Biochemist: The starting design is a 73-residue minibinder: MSIEEVFAEESEELIKIVEENGGVYEILNDVIYDELAQQEDPVTDPEQLRRLFRRIRRRVIRRLRRWLRRRRR

Its target is an SCP2 domain-containing protein: MRFGSNEYLQKVKEITNSDEKYEQMVKNEDATYTFIIEPEPEKGVKEGIVLGYSMKNGKMVDIWPGERETDFVISGSYGVWVDLVTGRMGVTSAFLQRKLRIRGEFSRILKLSKPTEYWIQLLRKIPTEFDGVYSKFNIGGES

This is the structural model for those sequences.
Amino acid sequence: MRFGSNEYLQKVKEITNSDEKYEQMVKNEDATYTFIIEPEPEKGVKEGIVLGYSMKNGKMVDIWPGERETDFVISGSYGVWVDLVTGRMGVTSAFLQRKLRIRGEFSRILKLSKPTEYWIQLLRKIPTEFDGVYSKFNIGGES
Amino acid sequence: MSIEEVFAEESEELIKIVEENGGVYEILNDVIYDELAQQEDPVTDPEQLRRLFRRIRRRVIRRLRRWLRRRRR
Repeated sequence: MRFGSNEYLQKVKEITNSDEKYEQMVKNEDATYTFIIEPEPEKGVKEGIVLGYSMKNGKMVDIWPGERETDFVISGSYGVWVDLVTGRMGVTSAFLQRKLRIRGEFSRILKLSKPTEYWIQLLRKIPTEFDGVYSKFNIGGES
Repeated sequence: MSIEEVFAEESEELIKIVEENGGVYEILNDVIYDELAQQEDPVTDPEQLRRLFRRIRRRVIRRLRRWLRRRRR
């Protein structure tokens, strides 16, 4: 399925809500997130992606395309997001190297670093097709 | 240790310090924001990260101690 498509978003919600370990890690960290995935036209990624989701009591209660007002806003180039989802780079490393920009309360970011690294690993279970030159990193899916 | 592992460890320790000393997360947020804004170069290795957290921890402890003294009065 295409990265950032409505089908992809619904699968993200399904996988997130099926994992009991992640639920326990974040059951006390209710938050809302916006992800801004910036285009790279010269690499065949003509349009960016904006999406968001809401976590409540350890469950993803909503996931949506487009921008809403949220507790955290995370932005970076399409290629950085490909690197994160495929495991070529860690989320913390991307933030510290300034490849991801994060707006939000830093004390909460510190609490979320470990759950977020785990959560990204769950997303690798989703069969994922990337755009442009990044299609060479497509995820075939499977457990 | 990887950067990810150092970050997680140092973050847990820092949260613990705040919670044991009045739970004033605003102090933690202010110090972290200020220290990150002062970084000239990206943090690229675990030792750089440990040094950054050491500065953050020292400043947080100092401000928490000052806040606690004012509260007792």

How does the binder sit?

Structural biologist: Every structure and binding outcome here is computed, not measured. In binder helix 1, Glu4 hydrogen-bonds to target Ser93, while Phe7 lies against target Thr92, Leu96, Leu110 and Ser113. In helix 2, Asn29 hydrogen-bonds to target Glu105 and Ser107, and Ile32, Tyr33 and Leu36 gather around target Phe106. The following loop makes backbone hydrogen bonds to target Leu96 and Arg98. Each variant is built on the template, the best design so far, and compared with it.

Biochemist: Does p.Ile32Val leave the predicted affinity intact?

Structural biologist: No, it drops. Binder Ile32 spans target Phe106 and Leu110, and with valine the binder cannot be placed reliably. One carbon fewer probably leaves this hydrophobic patch underfilled.

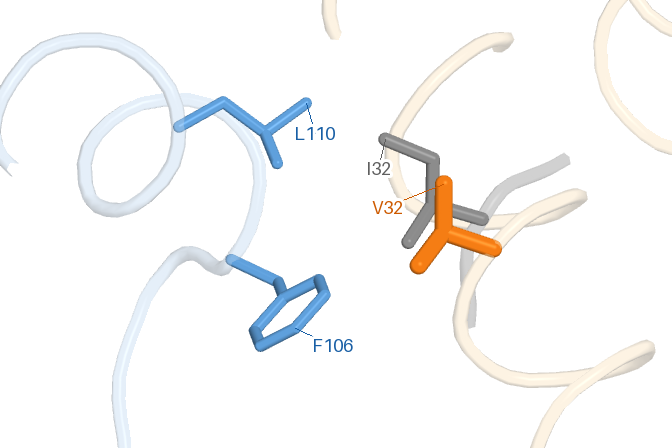
Binder p.Ile32Val beside target Phe106 and Leu110, with the old side chain gray, the new one orange and target residues blue. Throughout, dashed lines are the polar contacts of just the one model drawn; some don't hold up in repeat predictions, and the text doesn't count them.

Biochemist: Tell me whether p.Ile15Val gains or loses affinity.

Structural biologist: It loses predicted affinity. Ile15, in binder helix 1, rests against target Lys111, and shortening it leaves the binding arrangement uncertain. Valine may lack the reach.

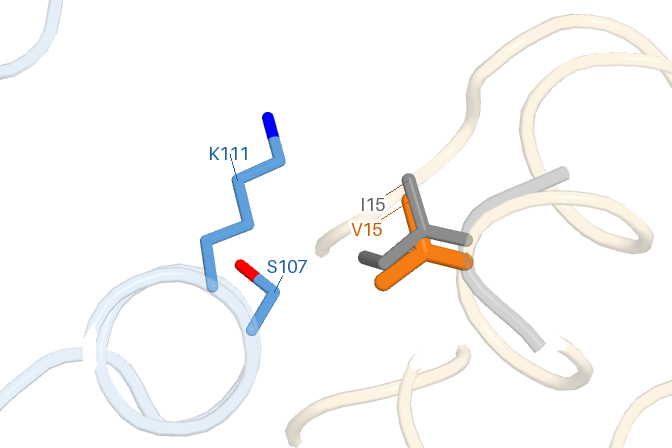
Binder p.Ile15Val near target Ser107 and Lys111.

Biochemist: How is the favourability of binding affected by p.Ile3Leu + p.Val24Asn?

Structural biologist: It goes up in the prediction, making this the template. Binder residue 3 shifts from target Leu96 to Ser93, while loop residue 24 has no stable target contact before or after. Binder Glu4 also picks up target Thr92, and binder Ile15 reaches target Leu110. Helix 1 may sit better, but neither mutation can be credited alone.

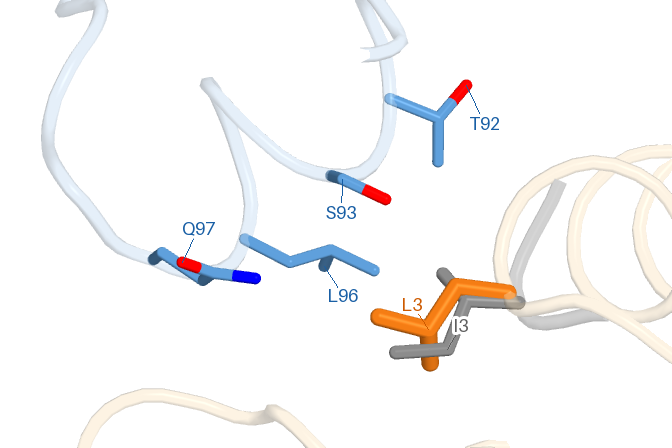
Binder p.Ile3Leu with target Thr92, Ser93, Leu96 and Gln97.

Biochemist: Does p.Ile32Trp preserve affinity?

Structural biologist: No, predicted affinity falls. Tryptophan still meets target Phe106 and Leu110, and binder Tyr33 gains a hydrogen bond to the target's Gly104 backbone. However, binder Glu4 loses its packing with target Thr92 and Glu117 and its bond to the Ser93 backbone. The extra bulk may shift the binder.

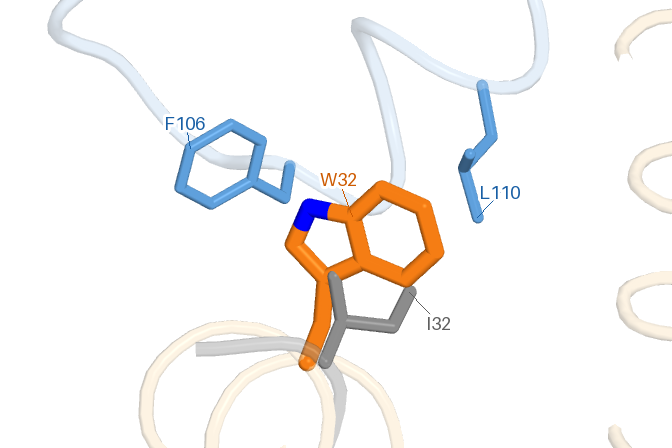
Binder p.Ile32Trp beside target Phe106 and Leu110.

Biochemist: Does p.Glu4Gln gain or lose affinity?

Structural biologist: It is predicted to lose. Glutamine removes a like-charge pairing with target Glu117 and still touches that residue, but gives up the hydrogen bonds to target Ser93 and contact with Gly90 and Thr92. Binder Glu40's backbone bond to target Arg98 goes too. The carboxylate's bonds apparently outweigh the repulsion.

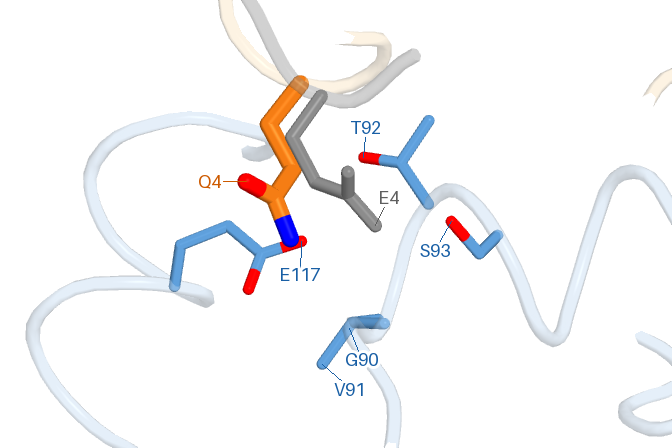
Binder p.Glu4Gln with target Gly90, Thr92, Ser93 and Glu117.

Biochemist: What does p.Pro42Asp do to the favourability of binding?

Structural biologist: It goes down in the model. Either residue in this binder loop touches target Gln97. Despite new packing elsewhere, binder Leu3 leaves target Ser93, binder Glu4 loses its bond to that serine's backbone, and binder Asn29 loses its bond to target Glu105. Proline's rigidity may help position both helices.

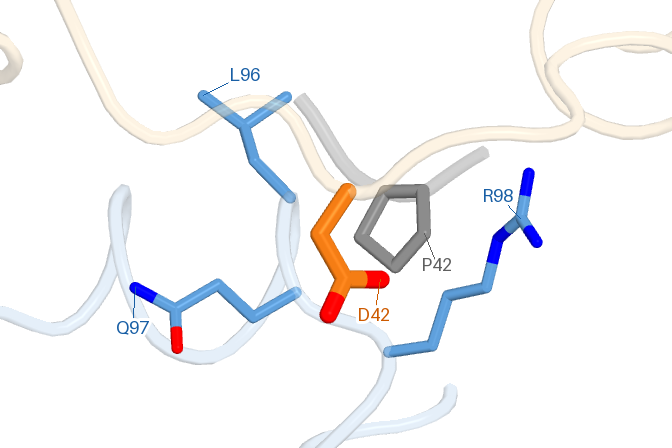
Binder p.Pro42Asp near target Leu96, Gln97 and Arg98.

Biochemist: Is affinity intact with p.Ile32Lys + p.Asp41Leu?

Structural biologist: No, computed affinity drops. In the binder loop, Leu41 lies against target Leu96 and Arg98, where aspartate only grazes Arg98. But binder Lys32 lets go of target Phe106 and Leu110, and helix 1 loses contacts around target Ser93. A charge facing the hydrophobic patch is a plausible cause, though the mutations are not separated.

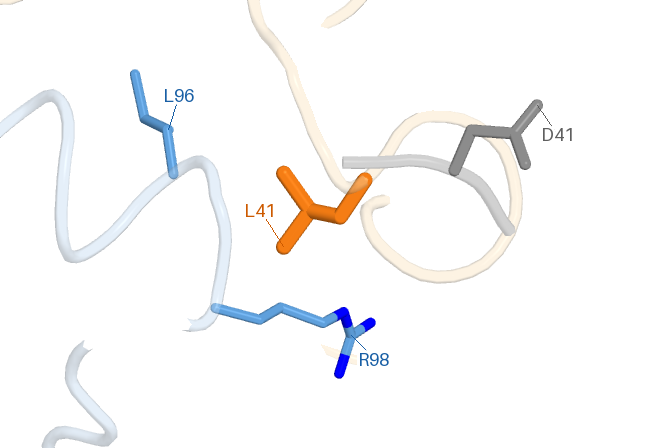
Binder p.Asp41Leu beside target Leu96 and Arg98.

Biochemist: Tell me whether p.Leu3Glu gains or loses affinity.

Structural biologist: It loses a great deal of predicted affinity. Binder Leu3 touches target Ser93, whereas the variant has no dependable placement. Another acid beside binder Glu4, already near target Glu117, may concentrate too much negative charge.

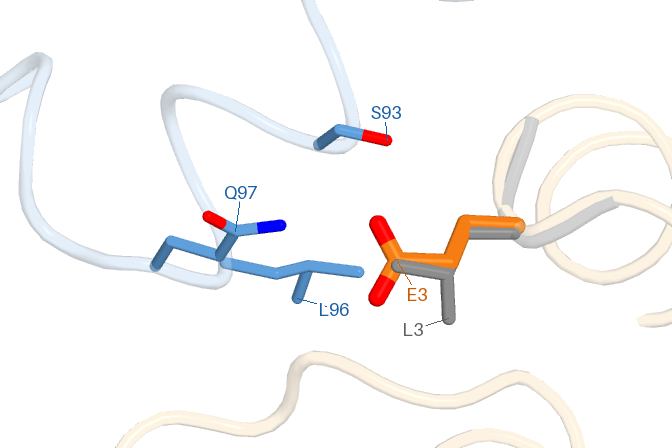
Binder p.Leu3Glu laid onto the template's pose, with target Ser93, Leu96 and Gln97.

Biochemist: How does p.Glu19Asp affect the favourability of binding?

Structural biologist: It is predicted to rise, and this becomes the template. Neither acid at this helix 1 position contacts the target consistently. Binder Val43 gains packing against target Leu96, but the contacts do not really explain the improvement.

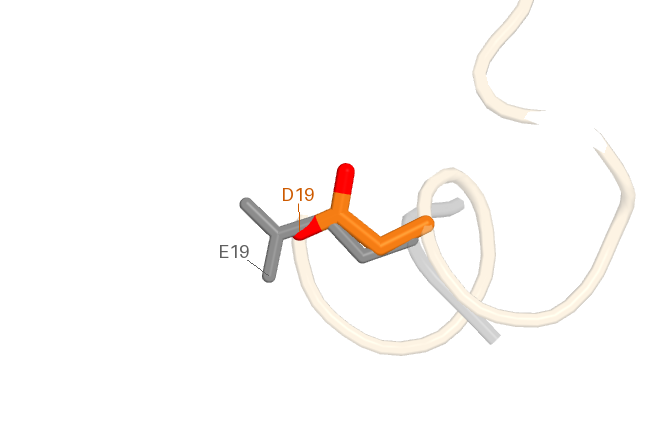
Binder p.Glu19Asp, with no target residue close enough to draw.

Biochemist: Does p.Asn29Asp + p.Leu49Met leave affinity intact?

Structural biologist: No, predicted affinity drops sharply, and no clear binding arrangement emerges. In the template, binder Asn29 hydrogen-bonds to target Glu105, Ser107 and the Phe106 and Ser107 backbone, while Leu49 in helix 3 meets target Leu96. Aspartate lacks the amide's hydrogen-bond donor and could repel Glu105, although methionine may contribute too.

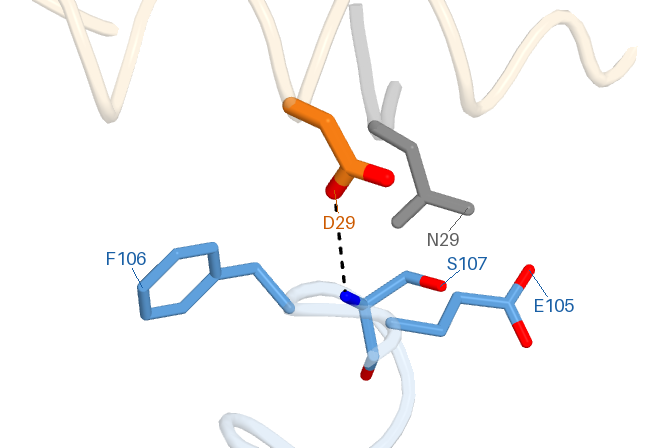
Binder p.Asn29Asp with target Glu105, Phe106 and Ser107.

Biochemist: Is affinity gained or lost with p.Glu4Trp?

Structural biologist: Lost, by a wide predicted margin, and the binder's position becomes uncertain. Tryptophan cannot accept hydrogen bonds from target Ser93 as glutamate can, and may crowd target Thr92 and Glu117.

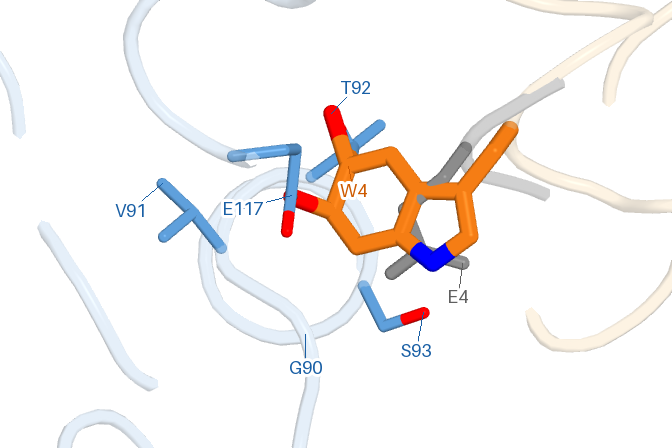
Binder p.Glu4Trp near target Thr92, Ser93 and Glu117.

Biochemist: How is the favourability of binding affected by p.Glu4His?

Structural biologist: It goes down steeply in the prediction, again without a reliable placement. Histidine can hydrogen-bond but, like glutamine, lacks the negative charge. Target Ser93 seems to suit a carboxylate specifically.

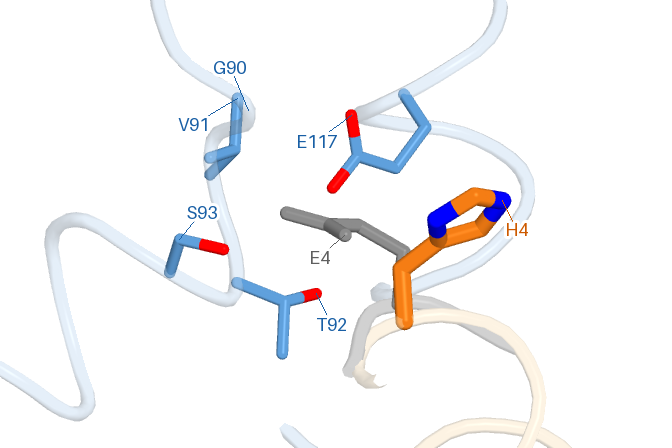
Binder p.Glu4His near target Thr92, Ser93 and Glu117.

Biochemist: Does affinity hold with p.Leu14Tyr + p.Tyr33Thr?

Structural biologist: No, modelled affinity is far lower, and the complex is poorly defined. In the template, binder Leu14 brushes target Leu110, while binder Tyr33 lies against target Phe106 and bonds to the Gly104 backbone. Threonine may be too short, or the new tyrosine too bulky; this pair cannot tell us which.

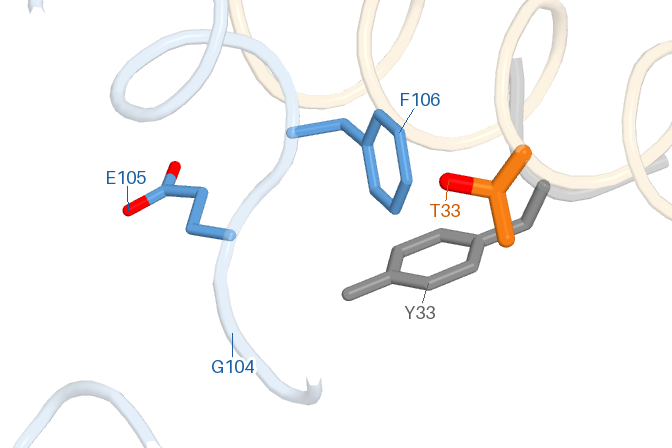
Binder p.Tyr33Thr laid onto the template's pose, with target Gly104, Glu105 and Phe106.

Biochemist: Does p.Leu3Val + p.Leu28Pro gain or lose affinity?

Structural biologist: It loses heavily in the prediction. Binder Leu3 and Leu28 touch target Ser93 and Ser107 respectively, but the variant's contacts cannot be assigned with confidence. Proline probably disrupts helix 2 just before binder Asn29, though valine's share is unknown.

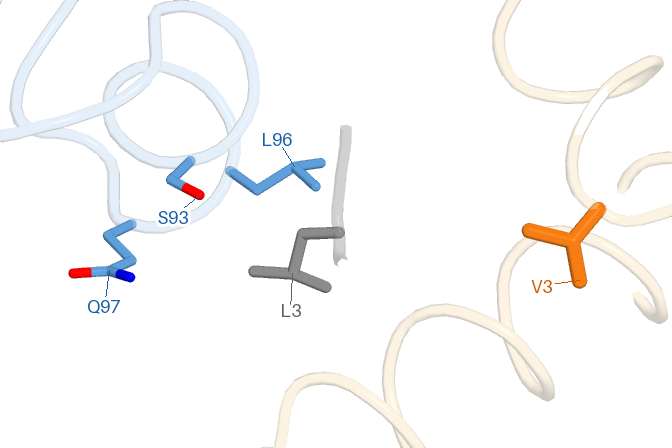
Binder p.Leu3Val laid onto the template's pose, with target Ser93, Leu96 and Gln97.

Biochemist: What happens to the favourability of binding with p.Phe53Tyr?

Structural biologist: It is predicted to fall a long way. Phe53, in binder helix 3, only skims target Leu110, yet tyrosine leaves the placement unresolved. That light contact explains little; perhaps the added hydroxyl disturbs the binder's own core.

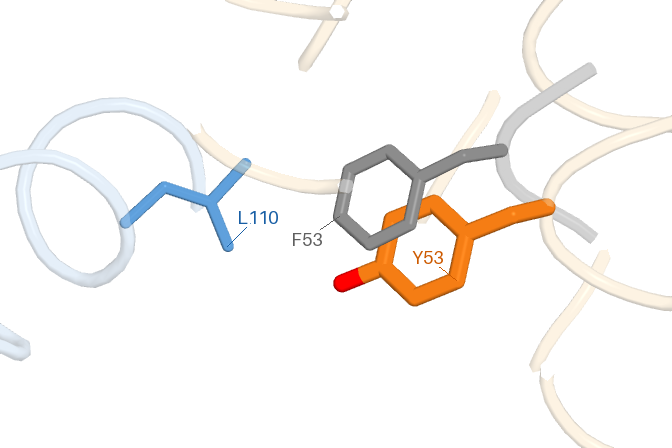
Binder p.Phe53Tyr beside target Leu110.

Biochemist: Does p.Val43Ile leave affinity intact?

Structural biologist: Predicted affinity actually increases, so this becomes the template. Both residues lie against target Leu96 and share a backbone-to-backbone hydrogen bond with it. Binder Thr44 now reaches target Gln97, although binder Phe7 leaves target Leu96 and binder Asn29 loses its bond to the target's Phe106 backbone. The extra carbon may fit the loop more snugly.

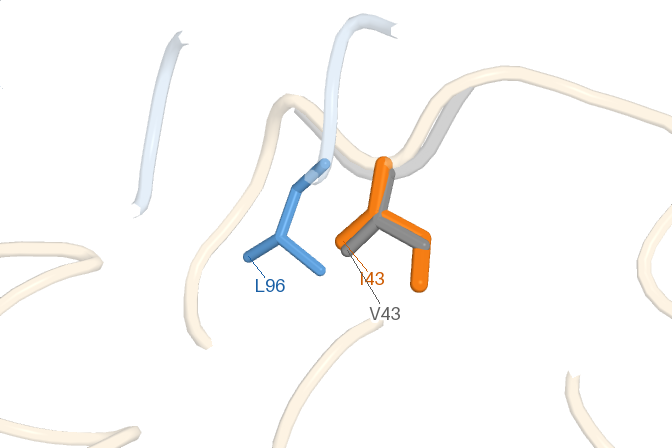
Binder p.Val43Ile beside target Leu96.

Biochemist: Tell me whether p.Tyr33Arg gains or loses affinity.

Structural biologist: It gains predicted affinity and is kept. Arginine in binder helix 2 rests against target Phe106, as tyrosine does, so the contacts do not explain the gain. Its positive charge might suit that aromatic ring or neighbouring target Glu105.

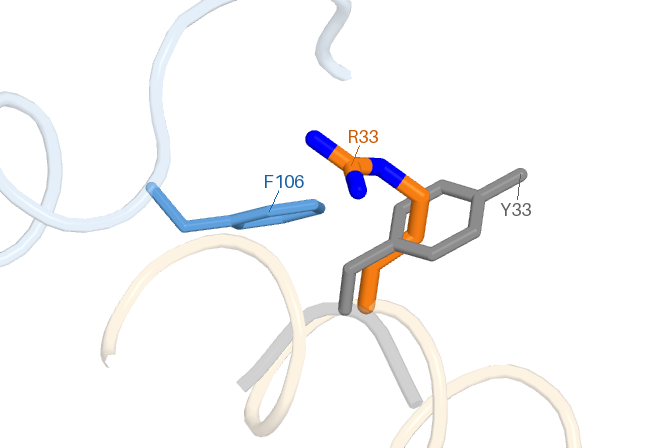
Binder p.Tyr33Arg beside target Phe106.

Biochemist: Which design is best overall?

Structural biologist: The one carrying p.Ile3Leu + p.Glu19Asp + p.Val24Asn + p.Tyr33Arg + p.Val43Ile. It is predicted to bind far better than the start, with a confidently modelled interface.

Its sequence is: MSLEEVFAEESEELIKIVDENGGNYEILNDVIRDELAQQEDPITDPEQLRRLFRRIRRRVIRRLRRWLRRRRR

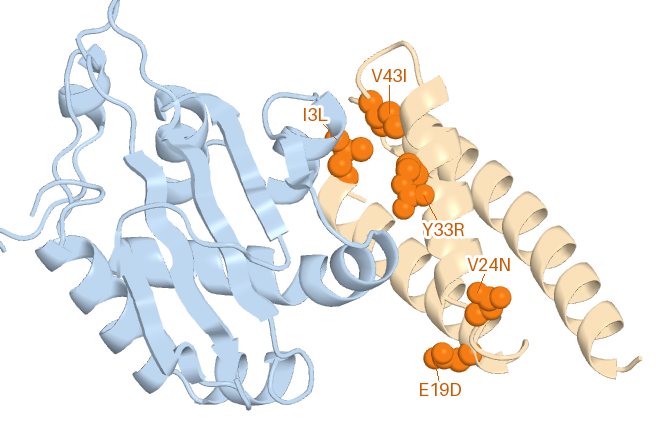
The whole final complex, with the target pale blue, the binder pale orange and side chains that differ from the start as orange spheres.

Biochemist: What does this target want from a binder?

Structural biologist: The predictions favour hydrophobic cover for target Leu96, Phe106 and Leu110, flanked by precise hydrogen bonds. On the binder, Ile32 fares better than either valine or tryptophan, and isoleucine beats valine at 15 and 43. Phe7 and Leu36 add to that cover, though neither is varied. Glu4 is the preferred partner for target Ser93, despite the nearby acid. Proline is favoured over aspartate at 42, phenylalanine over tyrosine at 53, and, for less clear reasons, arginine at 33 and aspartate at 19.

The predictions argue against glutamate at binder position 3 and against giving up the carboxylate at 4. More tentatively, because the evidence comes from paired mutations, they favour an amide at 29 facing the backbone of target Phe106 and Ser107, no charge at 32, a long side chain at 33, and no proline within helix 2.